# Designing a nanobody against a bacterial cupin domain

The target is a quercetin 2,3-dioxygenase C-terminal cupin domain-containing protein from Actinomycetes.

Target sequence: MPDEAGITPGYEQLEIDHELLAGGLVPVASGMPDYADHSAIRIKNKYAAMHVARLQPGQAPITLPDAPFLHVFVARGEASMEGVGILAEGDAVRLSGGGGQQMTTGAGAEIIVWEMHATIAG

Starting nanobody, numbered sequentially along the chain: EVQLVESGGGLVQPGGSLRLSCAASDYTFILLITGWYRQAPGKGREFVAAITHFGITDYADSVKGRFTISRDNSKNTVYLQMNSLRAEDTAVYYCAALIWGRGVREYWGQGTQVTVSS

Structure prediction before any mutation:
């Protein structure tokens, strides 16, 4: 009998794995209705979602979510963001009125993106 | 493989305080979201608090103003400061996290007992 959580991946977690291998920007947690299926660990904020991407060298650019507020963090490697420039490991950018910006990498990167559809009242 | 280790539980009088810690065993993994859940005997598991990698927090209504969740990214550790404890806070407290390693996976700790009693 599997443990209740954290040991056996669910169907959503295996789909996340597939999308990460493809270099896509993948929603992993949200309180928003559009993303509600991604984890038993929930954030209750109905106006926010967290995404991750593992960017590969030479892949097509990814496009950031269309949201009034975005917070982008480079967890590993180095990425370039349209209109901002190069972000090194540990850098963060907060965008107001964001959405649609493209990100690329030269040598690979892992990024975390938080989108919010309400004032920072979160 | 990552393990979540809770600590800080114990016996405390009503009105007292405890601080729970949840530490991931491997610092190369990223805690995307970490939360605390609790389960009293004979009851279902209920949400207590959560914090994202960006420091954004959420709380159950029953603990707002009394409990504070925080994180130390440099140590892959999340804390739950529990103040003004009440008998109804008695439960086993579980740390759970969405962790980004090779993939994204949900992990649960083994639990730590909190008992609030005269």

Every structure and binding outcome here is a computational prediction rather than a measurement.

## Round 1

What happens when the starting nanobody takes p.Phe54Ile in CDR2 and p.Glu106Tyr in CDR3?

The modelled interface holds level, so the parent stays. Ile54 keeps the phenylalanine's contacts with target His71 and Trp114 but loses Met50, Phe73 and Ile112. Glu106 touched target Ala40 and Ile41, hydrogen bonding to the Ala40 backbone, whereas Tyr106 lies against Ile7 and Glu12. The pose shifts and binder Asp58 forms a salt bridge with target Lys44, so new contacts may offset those lost.

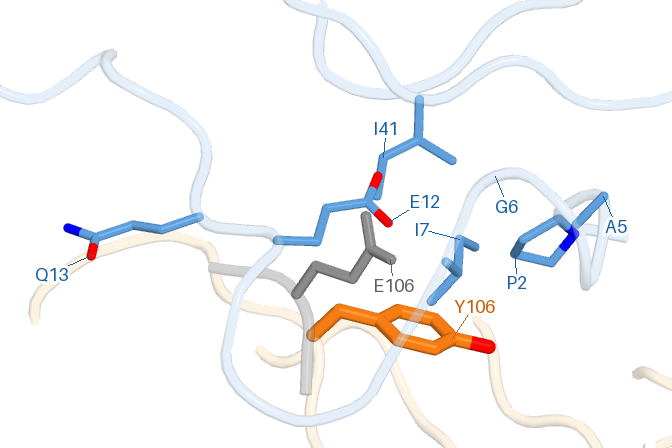
The p.Glu106Tyr site near target Ile7, Glu12 and Ile41, with the old side chain gray, the new one orange and target residues blue. Only one of the repeated predictions is pictured each time, with dashes for its possible hydrogen bonds; the discussion ignores those that don't recur across predictions.

## Round 2

Does it matter if p.Thr52Val swaps a CDR2 hydroxyl for a methyl group?

The prediction hardly moves, and the parent is kept. Valine, similar in shape to threonine, still meets target Met50 and Trp114, though no longer Ile43. Binder Tyr37 gains a hydrogen bond to the backbone of target Arg42, while binder Phe54 loses touch with Met50. The hydroxyl appears dispensable.

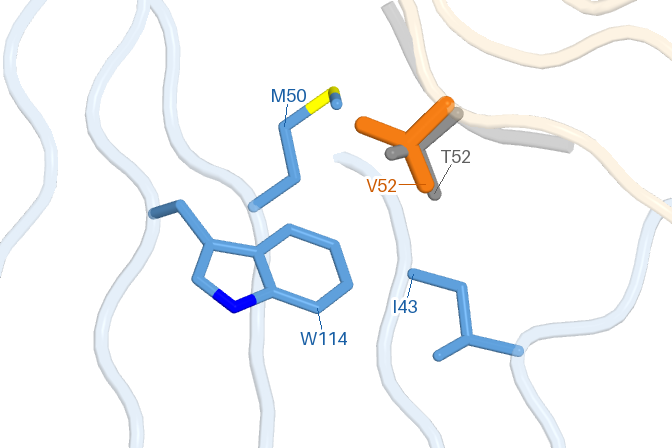
The p.Thr52Val substitution beside target Ile43, Met50 and Trp114.

## Round 3

How does the larger ring of p.Phe54Trp fare in CDR2?

It brings a predicted loss and is discarded. Tryptophan retains target His71, Phe73, Ile112 and Trp114 but gives up Met50, and binder Arg105 leaves target Pro9. The Met50 contact also vanished harmlessly in earlier rounds, so it is a poor explanation. The indole may simply be too bulky for this patch.

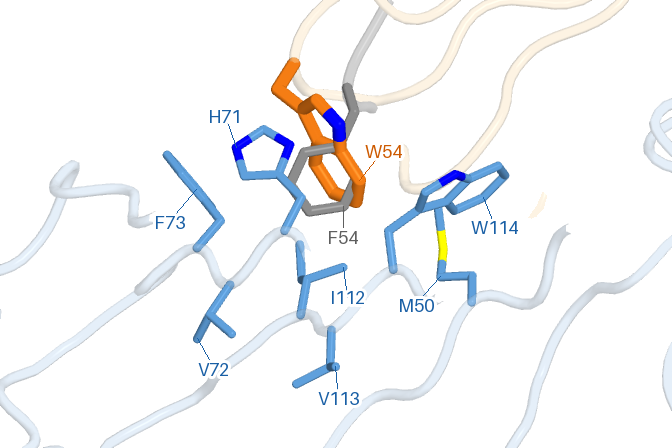
The p.Phe54Trp substitution among target Met50, His71, Phe73, Ile112 and Trp114.

## Round 4

What follows from pairing p.Trp100Met with p.Tyr107Gln in CDR3?

This design is less likely to bind, by the model, and the parent stands. Trp100 spans target Leu20 on a helix and Val52, Ala53, Arg54, Glu110, Ile111 and Ile112 on the strands. The slimmer methionine reaches only Val52, Arg54 and Glu110. Neither residue at binder position 107 touches the target consistently, so losing the broad ring at 100 is the likelier cause, though the pairing leaves that unproven.

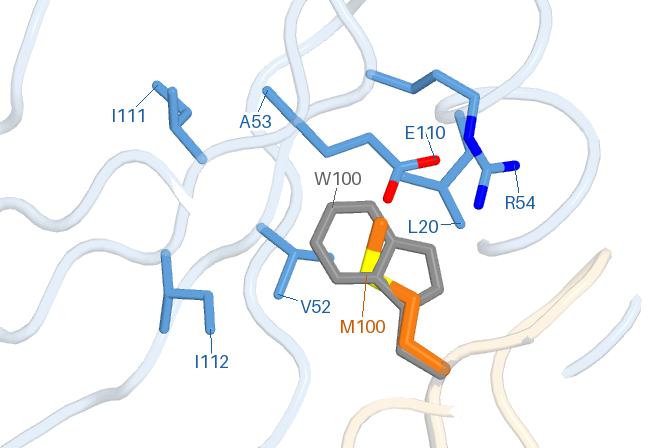
The p.Trp100Met substitution with target Leu20, Val52, Arg54, Glu110 and Ile112.

## Round 5

What does adding a side chain to CDR3 through p.Gly103Leu do?

The modelled interface improves, and this design becomes the parent. Glycine only grazed target Asp17, while leucine rests against both Asp17 and Leu21, a helical turn apart. Covering the hydrophobic Leu21 plausibly outweighs the contacts that disappear, between binder Val104 and target Ile16 and between binder Arg105 and target Pro9.

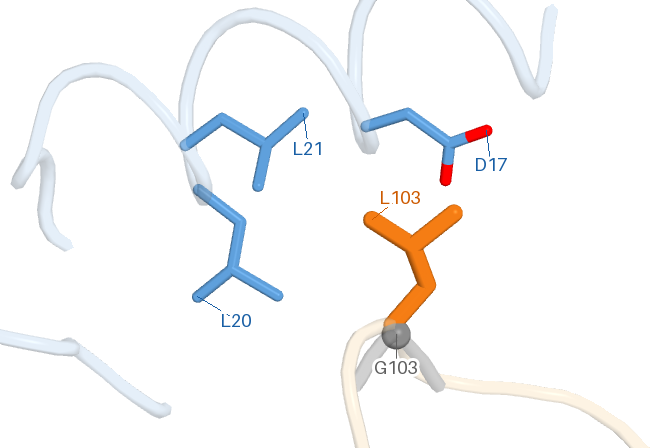
The p.Gly103Leu substitution beside target Asp17, Leu20 and Leu21.

## Round 6

How does the parent respond to p.Leu103Ile with p.Arg105Tyr, both in CDR3?

The result is a predicted loss, so neither is kept. Ile103 touches target Gln13 and Asp17 but misses the Leu21 that leucine reached. Tyr105 lies against target Gln13 and, being uncharged, cannot reproduce the arginine's salt bridge with Asp17. The pose also shifts, and binder Trp100 loses target Leu20. Either substitution could be responsible.

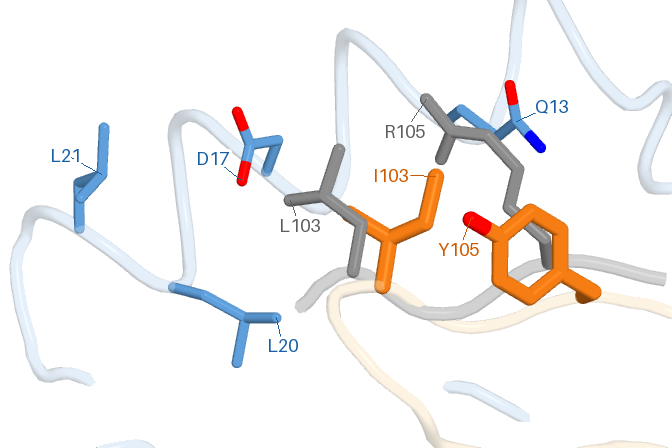
The p.Leu103Ile and p.Arg105Tyr substitutions with target Gln13, Asp17, Leu20 and Leu21.

## Round 7

What comes of exchanging one CDR2 ring for another with p.His53Phe?

By the model, the nanobody is now more likely to bind, and Phe53 is carried forward. Both rings touch target Phe73 and Ile112, so the partners alone do not explain the gain. Those partners are nonpolar, however, and phenylalanine probably suits them better than histidine, whose ring nitrogens are costly to bury without hydrogen bonds. Meanwhile, target Ile41 trades binder Ile33 for Leu98.

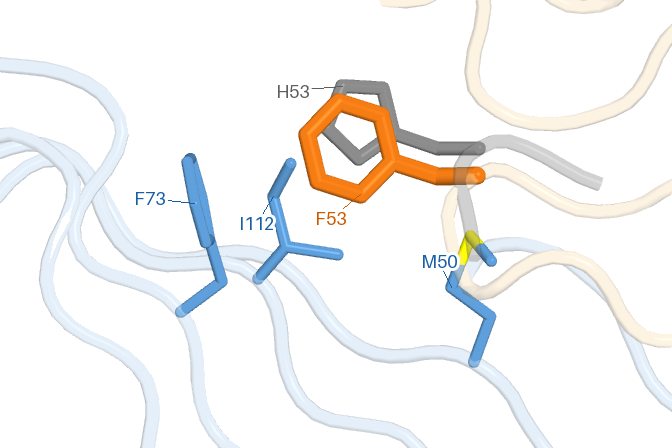
The p.His53Phe substitution near target Met50, Phe73 and Ile112.

## Round 8

Where do p.Ile33Phe in CDR1 and p.Trp100Tyr in CDR3 leave the design?

They give no clear predicted gain or loss, and the parent is unchanged. Binder residue 33 moves from target Met50 to Ile43. Tyr100 covers less than tryptophan, keeping target Val52, Arg54 and Glu110, but adds hydrogen bonds to the latter two. These may compensate for the lost packing, which includes that of binder Leu103 against the target helix.

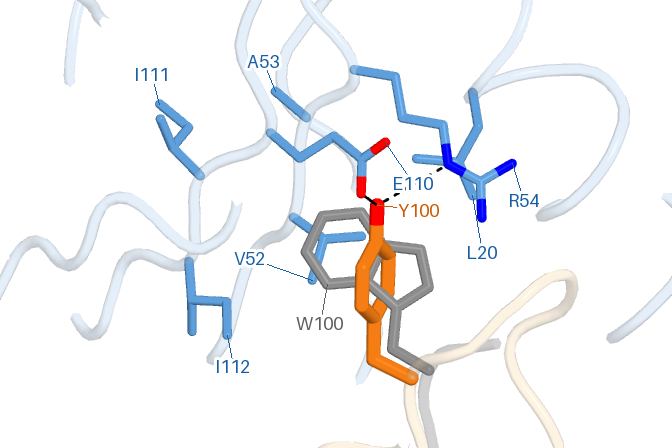
The p.Trp100Tyr substitution with target Val52, Arg54, Glu110 and Ile112.

## Round 9

What does p.Leu103Ile do on its own?

The modelled interface deteriorates, so leucine stays. Isoleucine keeps target Asp17 but again misses Leu21. The two side chains are isomers, yet isoleucine branches closer to the backbone, which probably places its bulk less usefully. This substitution could therefore account for at least part of the loss in round 6.

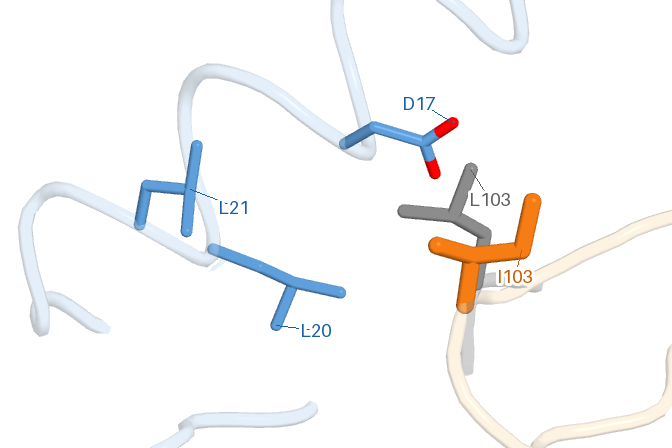
The p.Leu103Ile substitution facing target Asp17, Leu20 and Leu21.

## Round 10

And if the same position takes p.Leu103Trp?

The design is about as likely to bind, by the model, and the parent is retained. Like leucine, tryptophan meets target Asp17 and Leu21, and binder Glu106 picks up target Ile41. Across glycine, isoleucine, leucine and tryptophan, reaching Leu21 seems to matter more than sheer size.

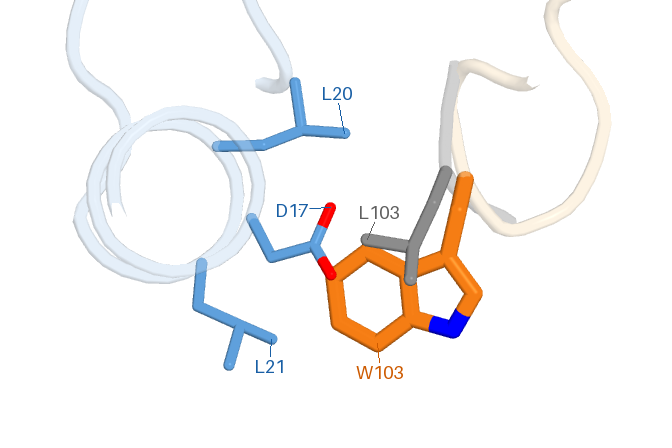
The p.Leu103Trp substitution next to target Asp17, Leu20 and Leu21.

## Round 11

What is the effect of p.Thr28Ser together with p.Leu32Asn in CDR1?

The predicted loss is large, and both are dropped. In the parent, the Thr28 backbone hydrogen bonds to target Arg76, and Leu32 sits against target Met50, Val52 and Ile112. The variant cannot be placed reliably on the target, so its contacts are unknown. Serine could in principle keep a backbone bond, making the polar asparagine in a hydrophobic patch the stronger suspect, although neither was tested alone.

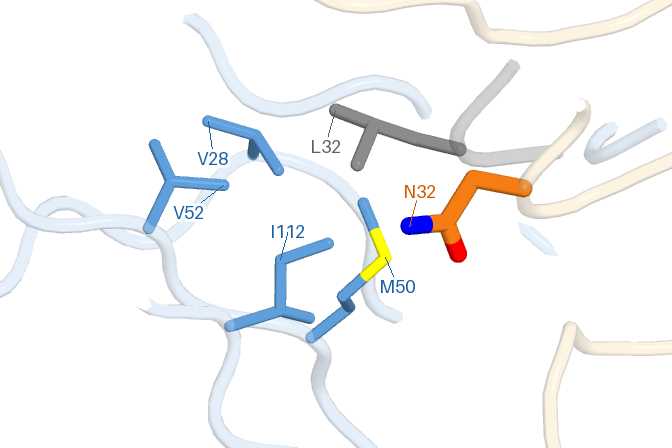
The p.Leu32Asn site with target Val28, Met50, Val52 and Ile112.

## Round 12

How do two tyrosines fare, from p.Ile33Tyr in CDR1 and p.Ile56Tyr in CDR2?

Together they yield a predicted gain, and both enter the parent. Tyr33 contacts target Ile43 in place of Met50. Ile56 touched target Trp114 and Gly122, whereas Tyr56 lies against His71, Trp114 and Met116 and hydrogen bonds to His71. The backbone of binder Val104 also gains a hydrogen bond to target Gln13. A ring with a polar tip seems well matched to the surface around His71, but the credit belongs to the pair.

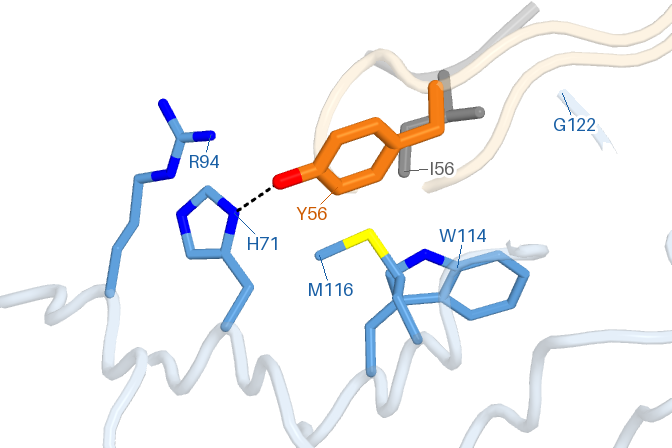
The p.Ile56Tyr substitution with target His71, Trp114, Met116 and Gly122.

## Round 13

What happens when p.Trp100Tyr returns, alone, in this parent?

The modelled interface neither improves nor deteriorates appreciably, so tryptophan remains. Tyrosine keeps target Leu20 and Glu110 and loses Val52, Ala53, Ile111 and Ile112, but it meets Arg54 and again hydrogen bonds to Arg54 and Glu110. This site has both nonpolar and charged residues, and it apparently accepts either broad packing or a smaller ring with polar bonds.

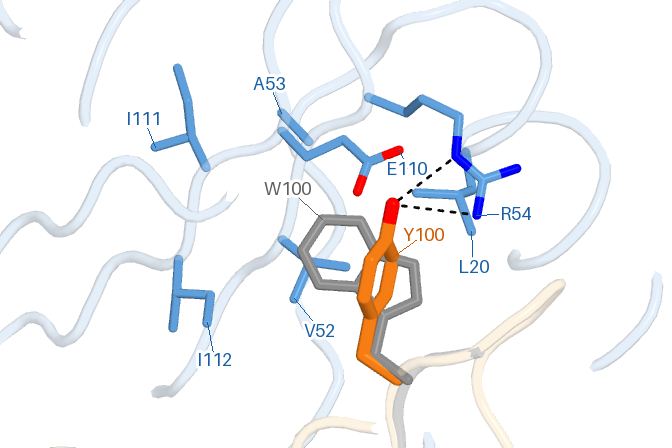
The p.Trp100Tyr substitution among target Leu20, Val52, Arg54, Glu110 and Ile112.

## Round 14

Does reversing a CDR3 charge with p.Arg102Asp make a difference?

Predicted binding is much the same, and the substitution is not adopted. Asp102 preserves the backbone hydrogen bond to target Arg54 and adds a salt bridge with it. However, the backbone bonds from binder Gly101 to target Arg54 and from binder Val104 to target Gln13 disappear, perhaps cancelling the benefit.

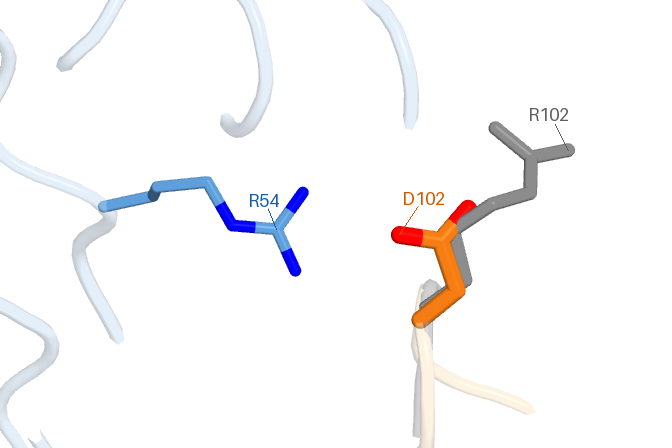
The p.Arg102Asp substitution beside target Arg54.

## Round 15

What does p.Thr52Arg do to the design from within CDR2?

The modelled interface deteriorates sharply, and threonine is kept. Arginine retains target Met50 and Trp114 and adds Ile43, while binder Tyr59 and Asp61 form new polar contacts with target Lys44. Yet binder Tyr56 loses its packing against target His71, and binder Ile30 leaves target Ile112. Since valine was tolerated here, a long, charged side chain probably crowds these nonpolar neighbors and is costly to bury.

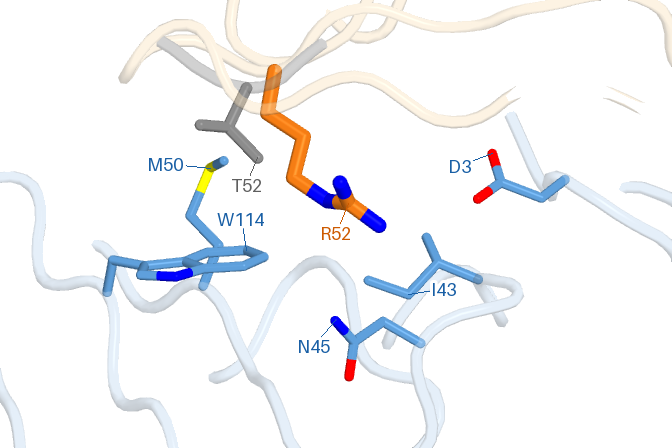
The p.Thr52Arg substitution near target Ile43, Asn45, Met50 and Trp114.

## Round 16

How does CDR3 respond to p.Gly101Pro combined with p.Arg105Thr?

The variant is far less likely to bind, by the model, and is set aside. Pro101 keeps the backbone hydrogen bond to target Arg54. Thr105 merely brushes target Ala5 and Gly6, forfeiting the arginine's packing against Gln13 and its salt bridge with Asp17. The pose shifts, and binder Trp100 loses target Ala53, Ile111 and Ile112. Proline's rigidity, the missing charge or both may be to blame.

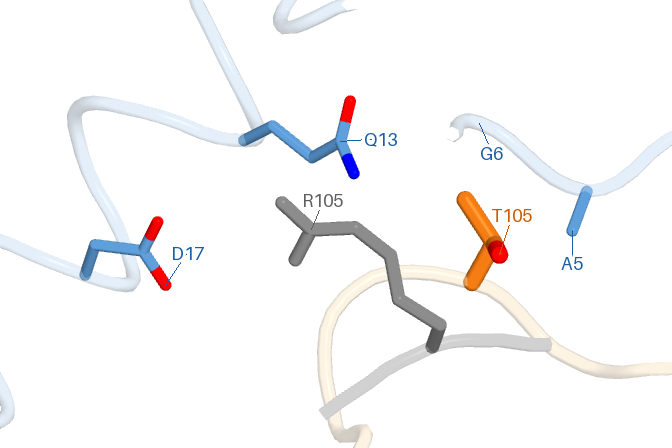
The p.Arg105Thr substitution with target Ala5, Gly6, Gln13 and Asp17.

## What this target wants from a binder

The best design is the parent from round 12, carrying p.Ile33Tyr, p.His53Phe, p.Ile56Tyr and p.Gly103Leu. It shows a large predicted gain over the start, and its interface is modelled with confidence.

Final sequence: EVQLVESGGGLVQPGGSLRLSCAASDYTFILLYTGWYRQAPGKGREFVAAITFFGYTDYADSVKGRFTISRDNSKNTVYLQMNSLRAEDTAVYYCAALIWGRLVREYWGQGTQVTVSS

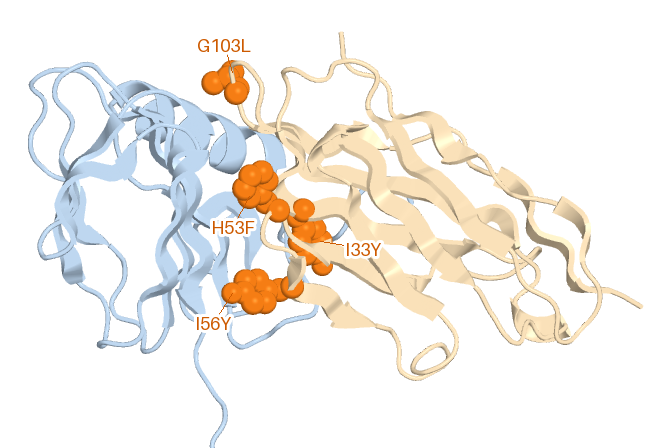
The whole final complex, with the target pale blue, the binder pale orange and side chains that differ from the start as orange spheres.

On the target's strands, the predictions favor hydrophobic and aromatic side chains. Binder Leu32, Phe53 and Phe54 converge on target Ile112, and both phenylalanines also cover Phe73. Binder position 52 suits a small, uncharged residue against target Met50 and Trp114. Tyrosines at binder positions 33 and 56 are favored as a pair, reaching target Ile43 and His71 respectively, and position 100 accepts tryptophan or tyrosine.

Along the target helix, the predictions favor leucine or tryptophan at binder position 103, long enough and suitably shaped to reach Leu21. Binder Arg105 pairs with target Asp17 and looks worth keeping, though it was never replaced alone. The backbones of binder Gly101 and Arg102 hold target Arg54.

The predictions argue against arginine at binder position 52, tryptophan at 54 and isoleucine at 103. Asparagine at 32, methionine at 100, proline at 101 and uncharged residues at 105 also warrant caution, although each appeared only alongside another substitution.